Interviewer: The target is a CheW-like domain-containing protein from Viridilinea.

Target sequence: MMIEAKPTPSSTDAPLVVTFKVGRQIYALPLSAVLQVVRLPALTVVPGAPPGMCGMLNLRSTFIPVLDARIILGETSAISIESQVIILNASGDGQAEGGLLVDAVDIVRHYPSGSFAAVNGGDALVVGLLRDGAETAVVLDPAVLVMRAQRTA

Starting minibinder: SRAQRAYRALFRFYRAFNRYKRTGKGAEELRPAYERLREAAKGFPELSDFLREIEEAYRELAA

Structure prediction before any mutation:
């Protein structure tokens, strides 16, 4: 049986997003793809892991691969005590599927109606932009993040 | 490479373990996957503490 991948909502109401920072750039994920946020936990570096993976997290005996958002997104910043891991679920089943290490998680919000601009292009990770005045958040595809966190090569 | 074998063994183990915790299915795959991971992780002392955490989780699951 094939499970339908969760499509992007087509509703006129903008979904809630979680915003976060990596370097100087603001990013966003749909709130529905975020199970929880964990302050920088102890990560185990795994030899031979694919580029962009920074380690494994043991969250209450659930083992979660974690991506380094700085590497994935090409941002420059230092890890600090404010760094956090966003725990991802892209499939809608409530399972922790991967993690994303970011510089700071900001807020949960809506953006103004009509503020989403889809990005046409070759980077499947970035699905669009959200704008509020001078503020721009880059919207990421949680399914692509999970796929990258779960690569074997 | 040996490092890639260790990663792939870890990948196979954690997916099977998480699936079993979630669904109760696939118990027969756990022991072989765990043993492959232990063997592949030899020579990587940086994995020692994580393997102990895995063993602890595995023991709790059997209880």

Designer: All the structures and binding effects here are computed, and none is measured.

Interviewer: The first round changes the binder's Ala3 to Leu and Phe50 to His. Ala3 touches target Pro47, while Phe50 rests against target Thr44, Met56 and Phe63. What is the predicted effect?

Designer: Binding is predicted to suffer badly, and no reliable complex emerges. Polar histidine may suit that largely hydrophobic patch poorly, but either edit could be responsible. The starting design remains the parent.

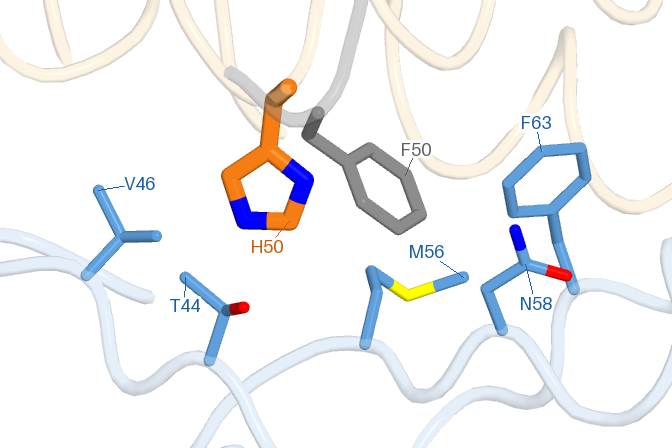
Phe50 to His near target Thr44, Met56 and Phe63, with the old side chain gray, the new one orange and target residues blue. Here and below, any dashes link polar atoms that lie close in one sampled model; a bond that most other predictions lack is treated as absent in the text.

Interviewer: Next come Phe17 to Leu and Glu60 to Val. Phe17 lies against target Phe63, and Glu60 only grazes target Ser61. Which way does predicted binding move?

Designer: Steeply downward, with no dependable placement on the target. Losing a contact between aromatic rings might contribute, though this pair cannot separate the causes. Both edits are dropped.

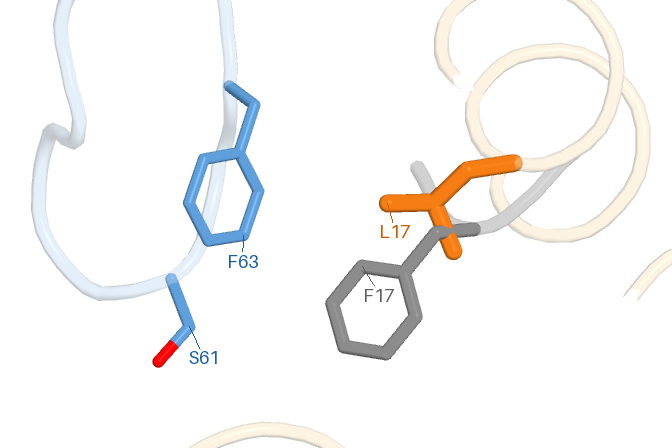
Phe17 to Leu, with target Ser61 and Phe63.

Interviewer: Take Lys21 to Arg with Glu46 to Leu. Lys21 hydrogen-bonds to the backbone of target Arg60 and Ser61, and Glu46 touches target Pro47. Does this variant lose affinity?

Designer: Yes, a large loss is predicted, and the binding mode becomes uncertain. Arginine keeps the charge, but its broader tip may fit that backbone poorly. The Glu46 edit could equally be the cause. Neither is kept.

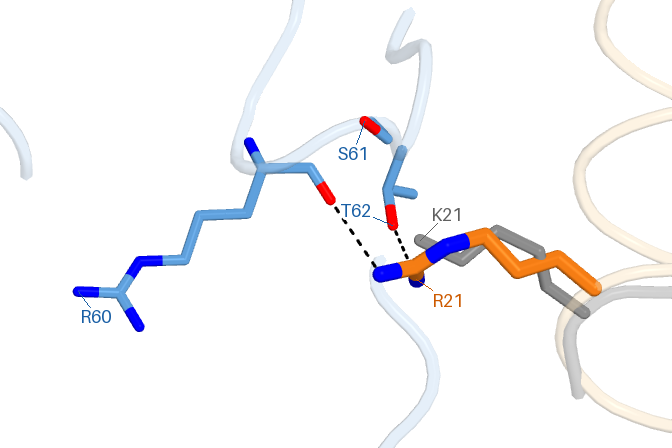
Lys21 to Arg, with target Arg60, Ser61 and Thr62.

Interviewer: Now Phe17 to Leu alone, replacing the ring that meets target Phe63. Is predicted binding up, down or flat?

Designer: Down, so the parent stays. Leucine still reaches Phe63, but other contacts go: binder Leu10 with target Met56, binder Lys21 with the target's Arg60 backbone, and binder Glu46 with target Pro47. The larger ring may help seat the whole binder.

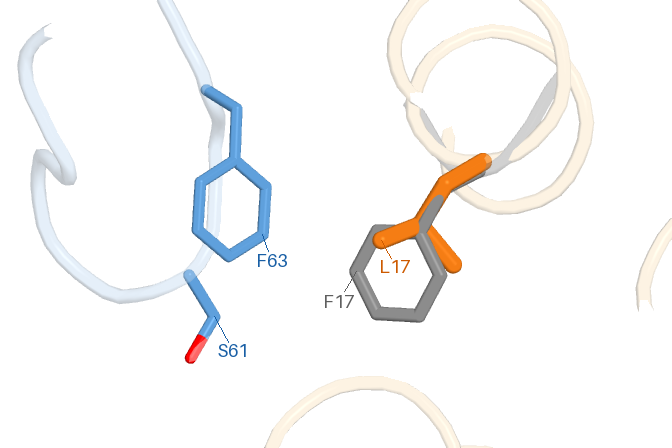
Phe17 to Leu beside target Ser61 and Phe63.

Interviewer: Arg15 to Asn alters a residue that just brushes target Gln150. Is that predicted to strengthen or weaken binding?

Designer: To weaken it, and the edit is discarded. Asparagine brushes Gln150 too, so the contacts don't explain the drop. Arginine's charge or greater liking for helices may matter.

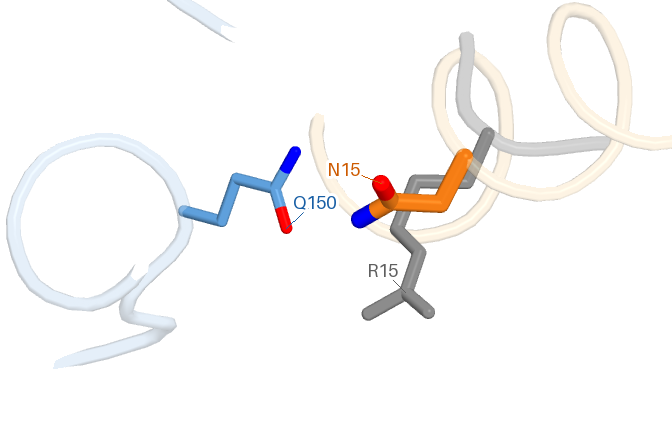
Arg15 to Asn, with target Gln150.

Interviewer: Ala6, on the binder's first helix, has no consistent contact with the target. How would you characterise Ala6 to Leu?

Designer: Predicted binding improves, and this becomes the parent. Leucine reaches target Pro47, whose nonpolar ring is a natural partner for it. That added packing probably outweighs the contacts that disappear, binder Tyr14 with target Phe63 and binder Glu46 with Pro47.

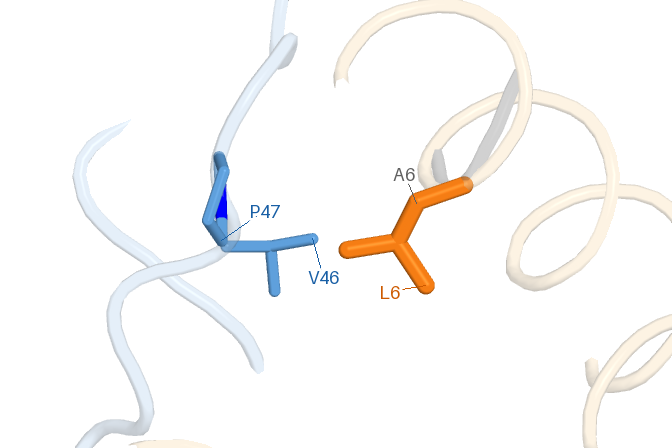
Ala6 to Leu, with target Val46 and Pro47.

Interviewer: On that parent, Phe17 to Ile changes the residue facing target Phe63. In which direction does binding go?

Designer: Downward in the prediction, so Phe17 stays. Isoleucine makes no lasting contact with the target. Together with the leucine result, this suggests the position needs the reach or flat face of a ring as well as hydrophobicity.

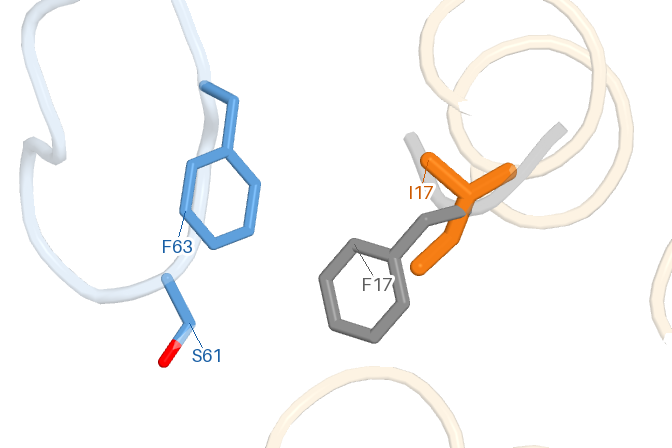
Phe17 to Ile, with target Ser61 and Phe63.

Interviewer: Leu10 nestles against target Val46 and Met56. Does Leu10 to Ile cost affinity?

Designer: Yes, a great deal is predicted to be lost, and the edit is dropped. Isoleucine touches the same residues, and binder Tyr14 even regains target Phe63, so the contacts offer no explanation. Branching nearer the backbone may spoil a fit that depends on leucine's shape.

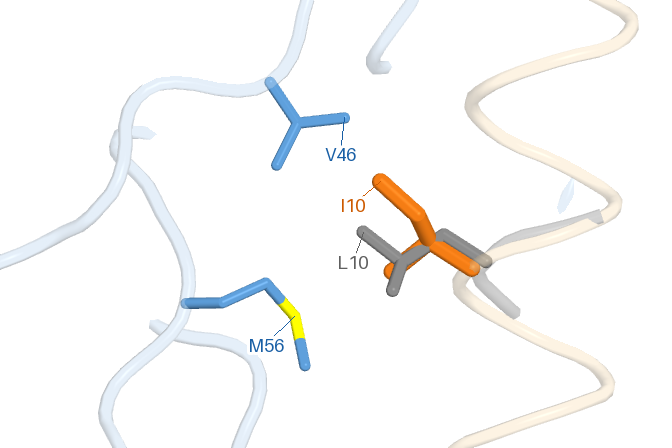
Leu10 to Ile, with target Val46 and Met56.

Interviewer: And Leu10 to Lys, at the same spot by target Val46 and Met56: up, down or flat?

Designer: Predicted binding is far down, with no credible bound arrangement. Burying a charge against those nonpolar side chains is probably costly. Leu10 remains.

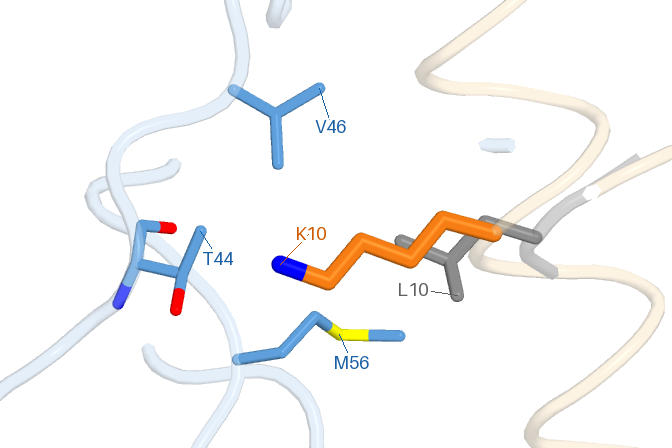
Leu10 to Lys, with target Thr44, Val46 and Met56.

Interviewer: Glu53, on the binder's third helix, hydrogen-bonds to target Asn58. Should Glu53 to Tyr strengthen or weaken binding?

Designer: It is predicted to weaken it greatly, leaving no reliable complex. A carboxylate readily accepts a hydrogen bond from asparagine, and a bulky tyrosine probably cannot fill that role in the same space. The parent is unchanged.

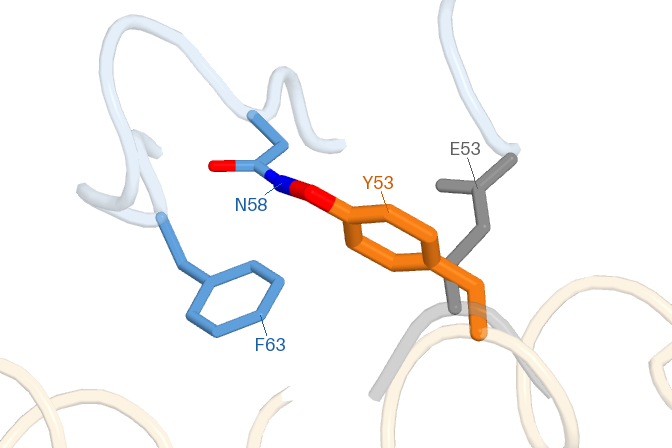
Glu53 to Tyr, with target Asn58 and Phe63.

Interviewer: Tyr7 lies along the target's Val46, Gly48, Ala49, Pro50 and Thr152, and hydrogen-bonds to its Arg151 backbone. What does Tyr7 to Ile do?

Designer: Predicted binding is about the same, and the parent keeps Tyr7. Isoleucine holds on to Val46, Gly48 and Ala49 and adds target Met53, but gives up the rest. Meanwhile binder Leu6 picks up Val46, and binder Phe11 picks up Met53 and Arg151. That extra packing may compensate, and the hydrogen bond appears dispensable.

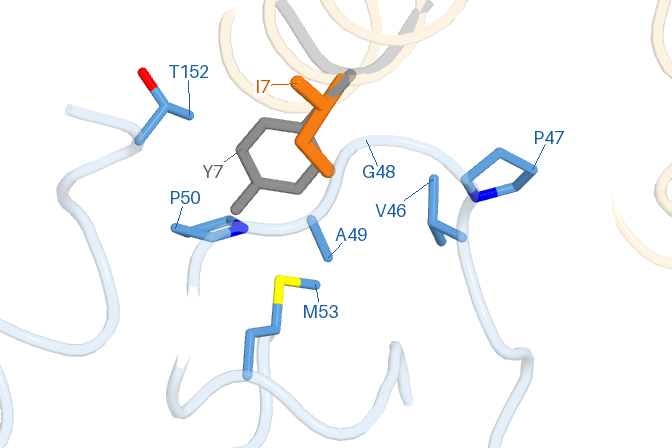
Tyr7 to Ile, with target Val46, Gly48, Ala49, Pro50, Met53 and Thr152.

Interviewer: Next, Phe17 to Leu with Phe50 to Lys. Both rings touch target Phe63, and Phe50 also covers target Thr44 and Met56. Which way does binding shift?

Designer: Sharply downward in the prediction, without a dependable docking position, so both are dropped. Leu17 was already unfavourable alone, and a charge on this hydrophobic patch plausibly adds to the damage.

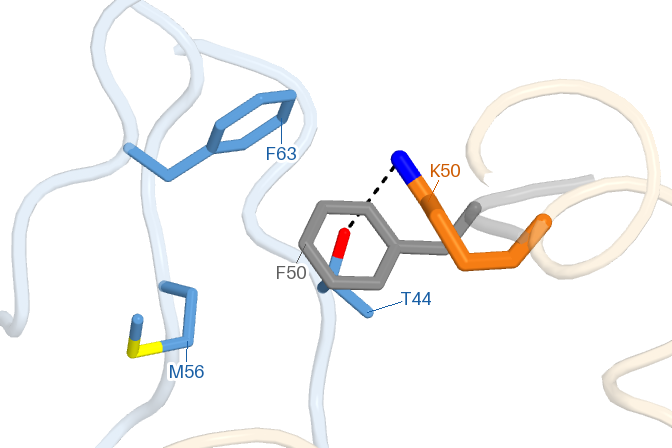
Phe50 to Lys, with target Thr44, Met56 and Phe63.

Interviewer: Now Leu6 to Phe and Arg15 to Ile. In this parent, Leu6 touches target Pro47 and Arg15 hydrogen-bonds to target Gln150. Is affinity lost?

Designer: Yes, the predicted loss is large, and neither is kept. Phe6 reaches target Val46 as well as Pro47, while Ile15 loses touch with the target. Binder Tyr14 regains target Phe63, but binder Leu10 leaves target Met56. The ring may displace its neighbour, or the missing arginine may matter; the two can't be separated here.

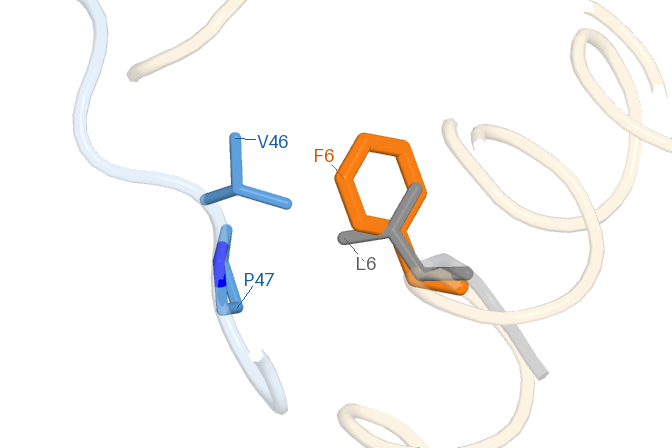
Leu6 to Phe, with target Val46 and Pro47.

Interviewer: Phe50 to Leu comes alone, where the ring spans target Thr44, Met56 and Phe63. Up, down or flat?

Designer: Far down, by prediction, so Phe50 stays. Leucine retains only Thr44, and binder Tyr7 loses its hydrogen bond to the target's Arg151 backbone. Leucine seems too small to bridge the patch, which points to a need for a broad nonpolar side chain.

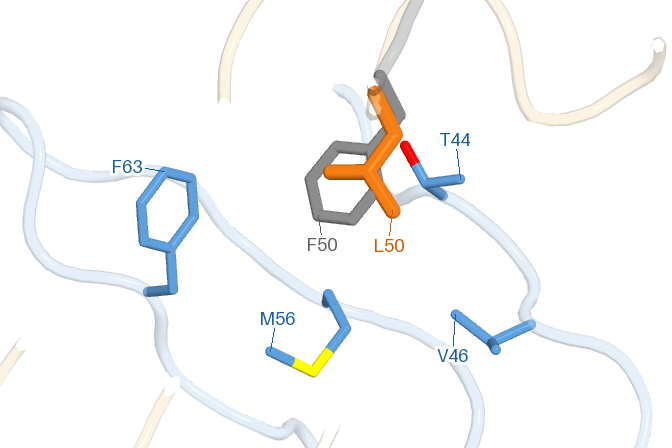
Phe50 to Leu, with target Thr44, Val46, Met56 and Phe63.

Interviewer: Phe11 leans on target Gln150 and Thr152. Is Phe11 to Met expected to strengthen or weaken binding?

Designer: It is expected to strengthen it, and this is the new parent. Methionine keeps Thr152 and trades Gln150 for target Met56, while binder Tyr14 regains target Phe63. A flexible chain may settle toward the hydrophobic patch more easily than a rigid ring.

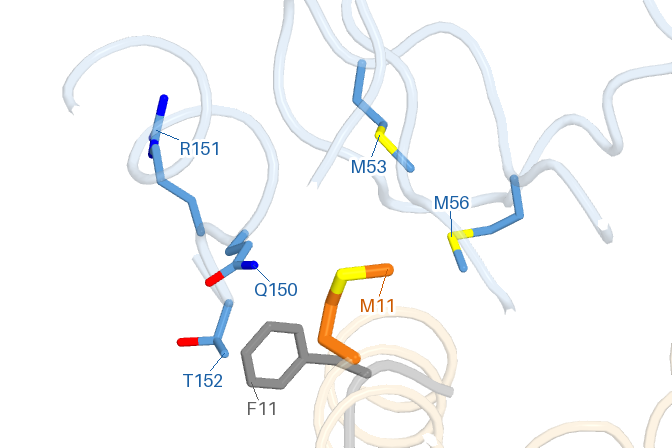
Phe11 to Met, with target Met56, Gln150 and Thr152.

Interviewer: Lys21 now hydrogen-bonds to target Thr62 as well as the backbone of target Arg60 and Ser61. What is the effect of Lys21 to Phe?

Designer: Predicted binding suffers severely, and Lys21 stays. Phenylalanine cannot donate those bonds and finds no stable contact. Binder Tyr14 also leaves target Met56, instead bonding to target Gln150 and the target's Glu97 backbone. The lysine probably anchors this end of the helix.

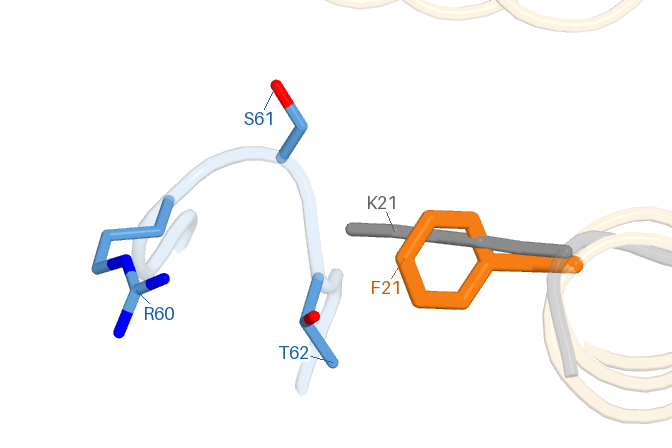
Lys21 to Phe, with target Arg60, Ser61 and Thr62.

Interviewer: Consider Tyr7 to His with Lys21 to Met. Tyr7 covers much of the target's Val46 to Pro50 loop, plus its Met53 and Thr152, and bonds to its Arg151 backbone. Lys21 has the bonds we just discussed. Which direction?

Designer: Strongly downward in the prediction, and no trustworthy complex forms. Methionine lacks lysine's amine, and histidine brings polarity to a mostly nonpolar surface. Either could explain it, and both are dropped.

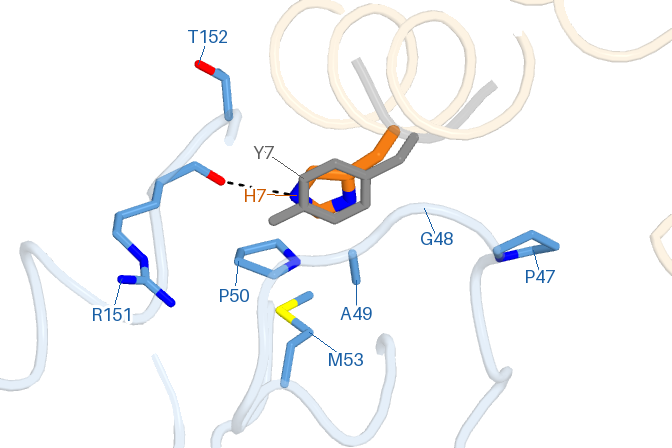
Tyr7 to His, with target Pro47 to Pro50, Met53, Arg151 and Thr152.

Interviewer: Then Tyr14 to Ile with Ala62 to Met. Tyr14 sits on target Met56, Phe63 and Pro65, while Ala62 has no regular target contact. Does the variant lose affinity?

Designer: No, it is predicted to gain affinity, and both edits carry forward. Ile14 touches the same residues, Met62 makes no steady contact, and binder Tyr7 loses its bond to the target's Arg151 backbone. A compact side chain may suit the patch, or Met62 may act indirectly, but the contacts don't settle which edit helps.

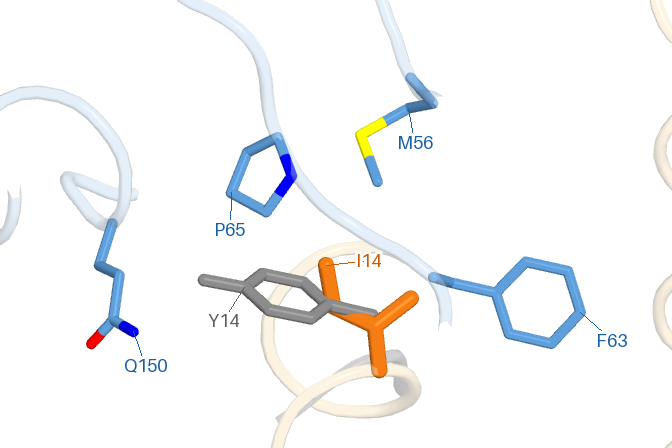
Tyr14 to Ile, with target Met56, Phe63, Pro65 and Gln150.

Interviewer: Which design is best overall?

Designer: That last one, combining Ala6 to Leu, Phe11 to Met, Tyr14 to Ile and Ala62 to Met. It is predicted to bind far better than the start, with a confidently modelled interface.

Final sequence: SRAQRLYRALMRFIRAFNRYKRTGKGAEELRPAYERLREAAKGFPELSDFLREIEEAYRELMA

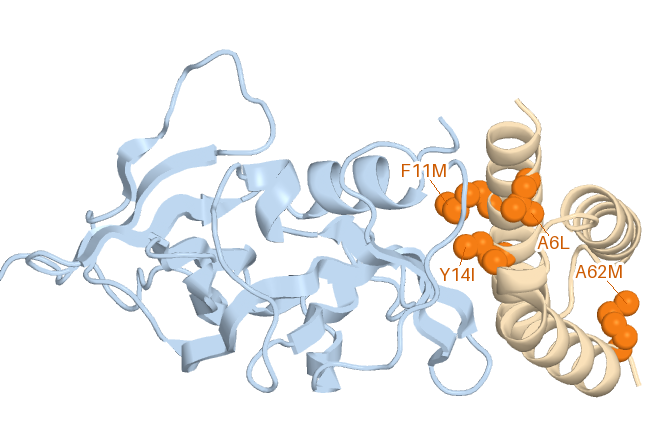
The whole final complex, with the target pale blue, the binder pale orange and side chains that differ from the start as orange spheres.

Interviewer: So what does this target want from a binder?

Designer: The predictions favour close-fitting nonpolar cover over the target's Val46, Met56, Phe63 and Pro65. On the binder, that means leucine at 10 and phenylalanine at 17 and 50. Flexible methionine is favoured at 11, and isoleucine fits at 14, though it appears only alongside Met62. Along the target's Val46 to Pro50 loop, leucine at binder position 6 adds packing, and position 7 accepts tyrosine or isoleucine.

Around that core, the predictions favour keeping the binder's polar contacts: Lys21 with target Arg60, Ser61 and Thr62, and Glu53 with target Asn58. Binder Arg15 also seems worth retaining. They argue against putting charge into the hydrophobic patch, shrinking the rings at 17 and 50, or replacing the polar anchors with aromatics. Even a swap as mild as leucine to isoleucine at 10 is best avoided.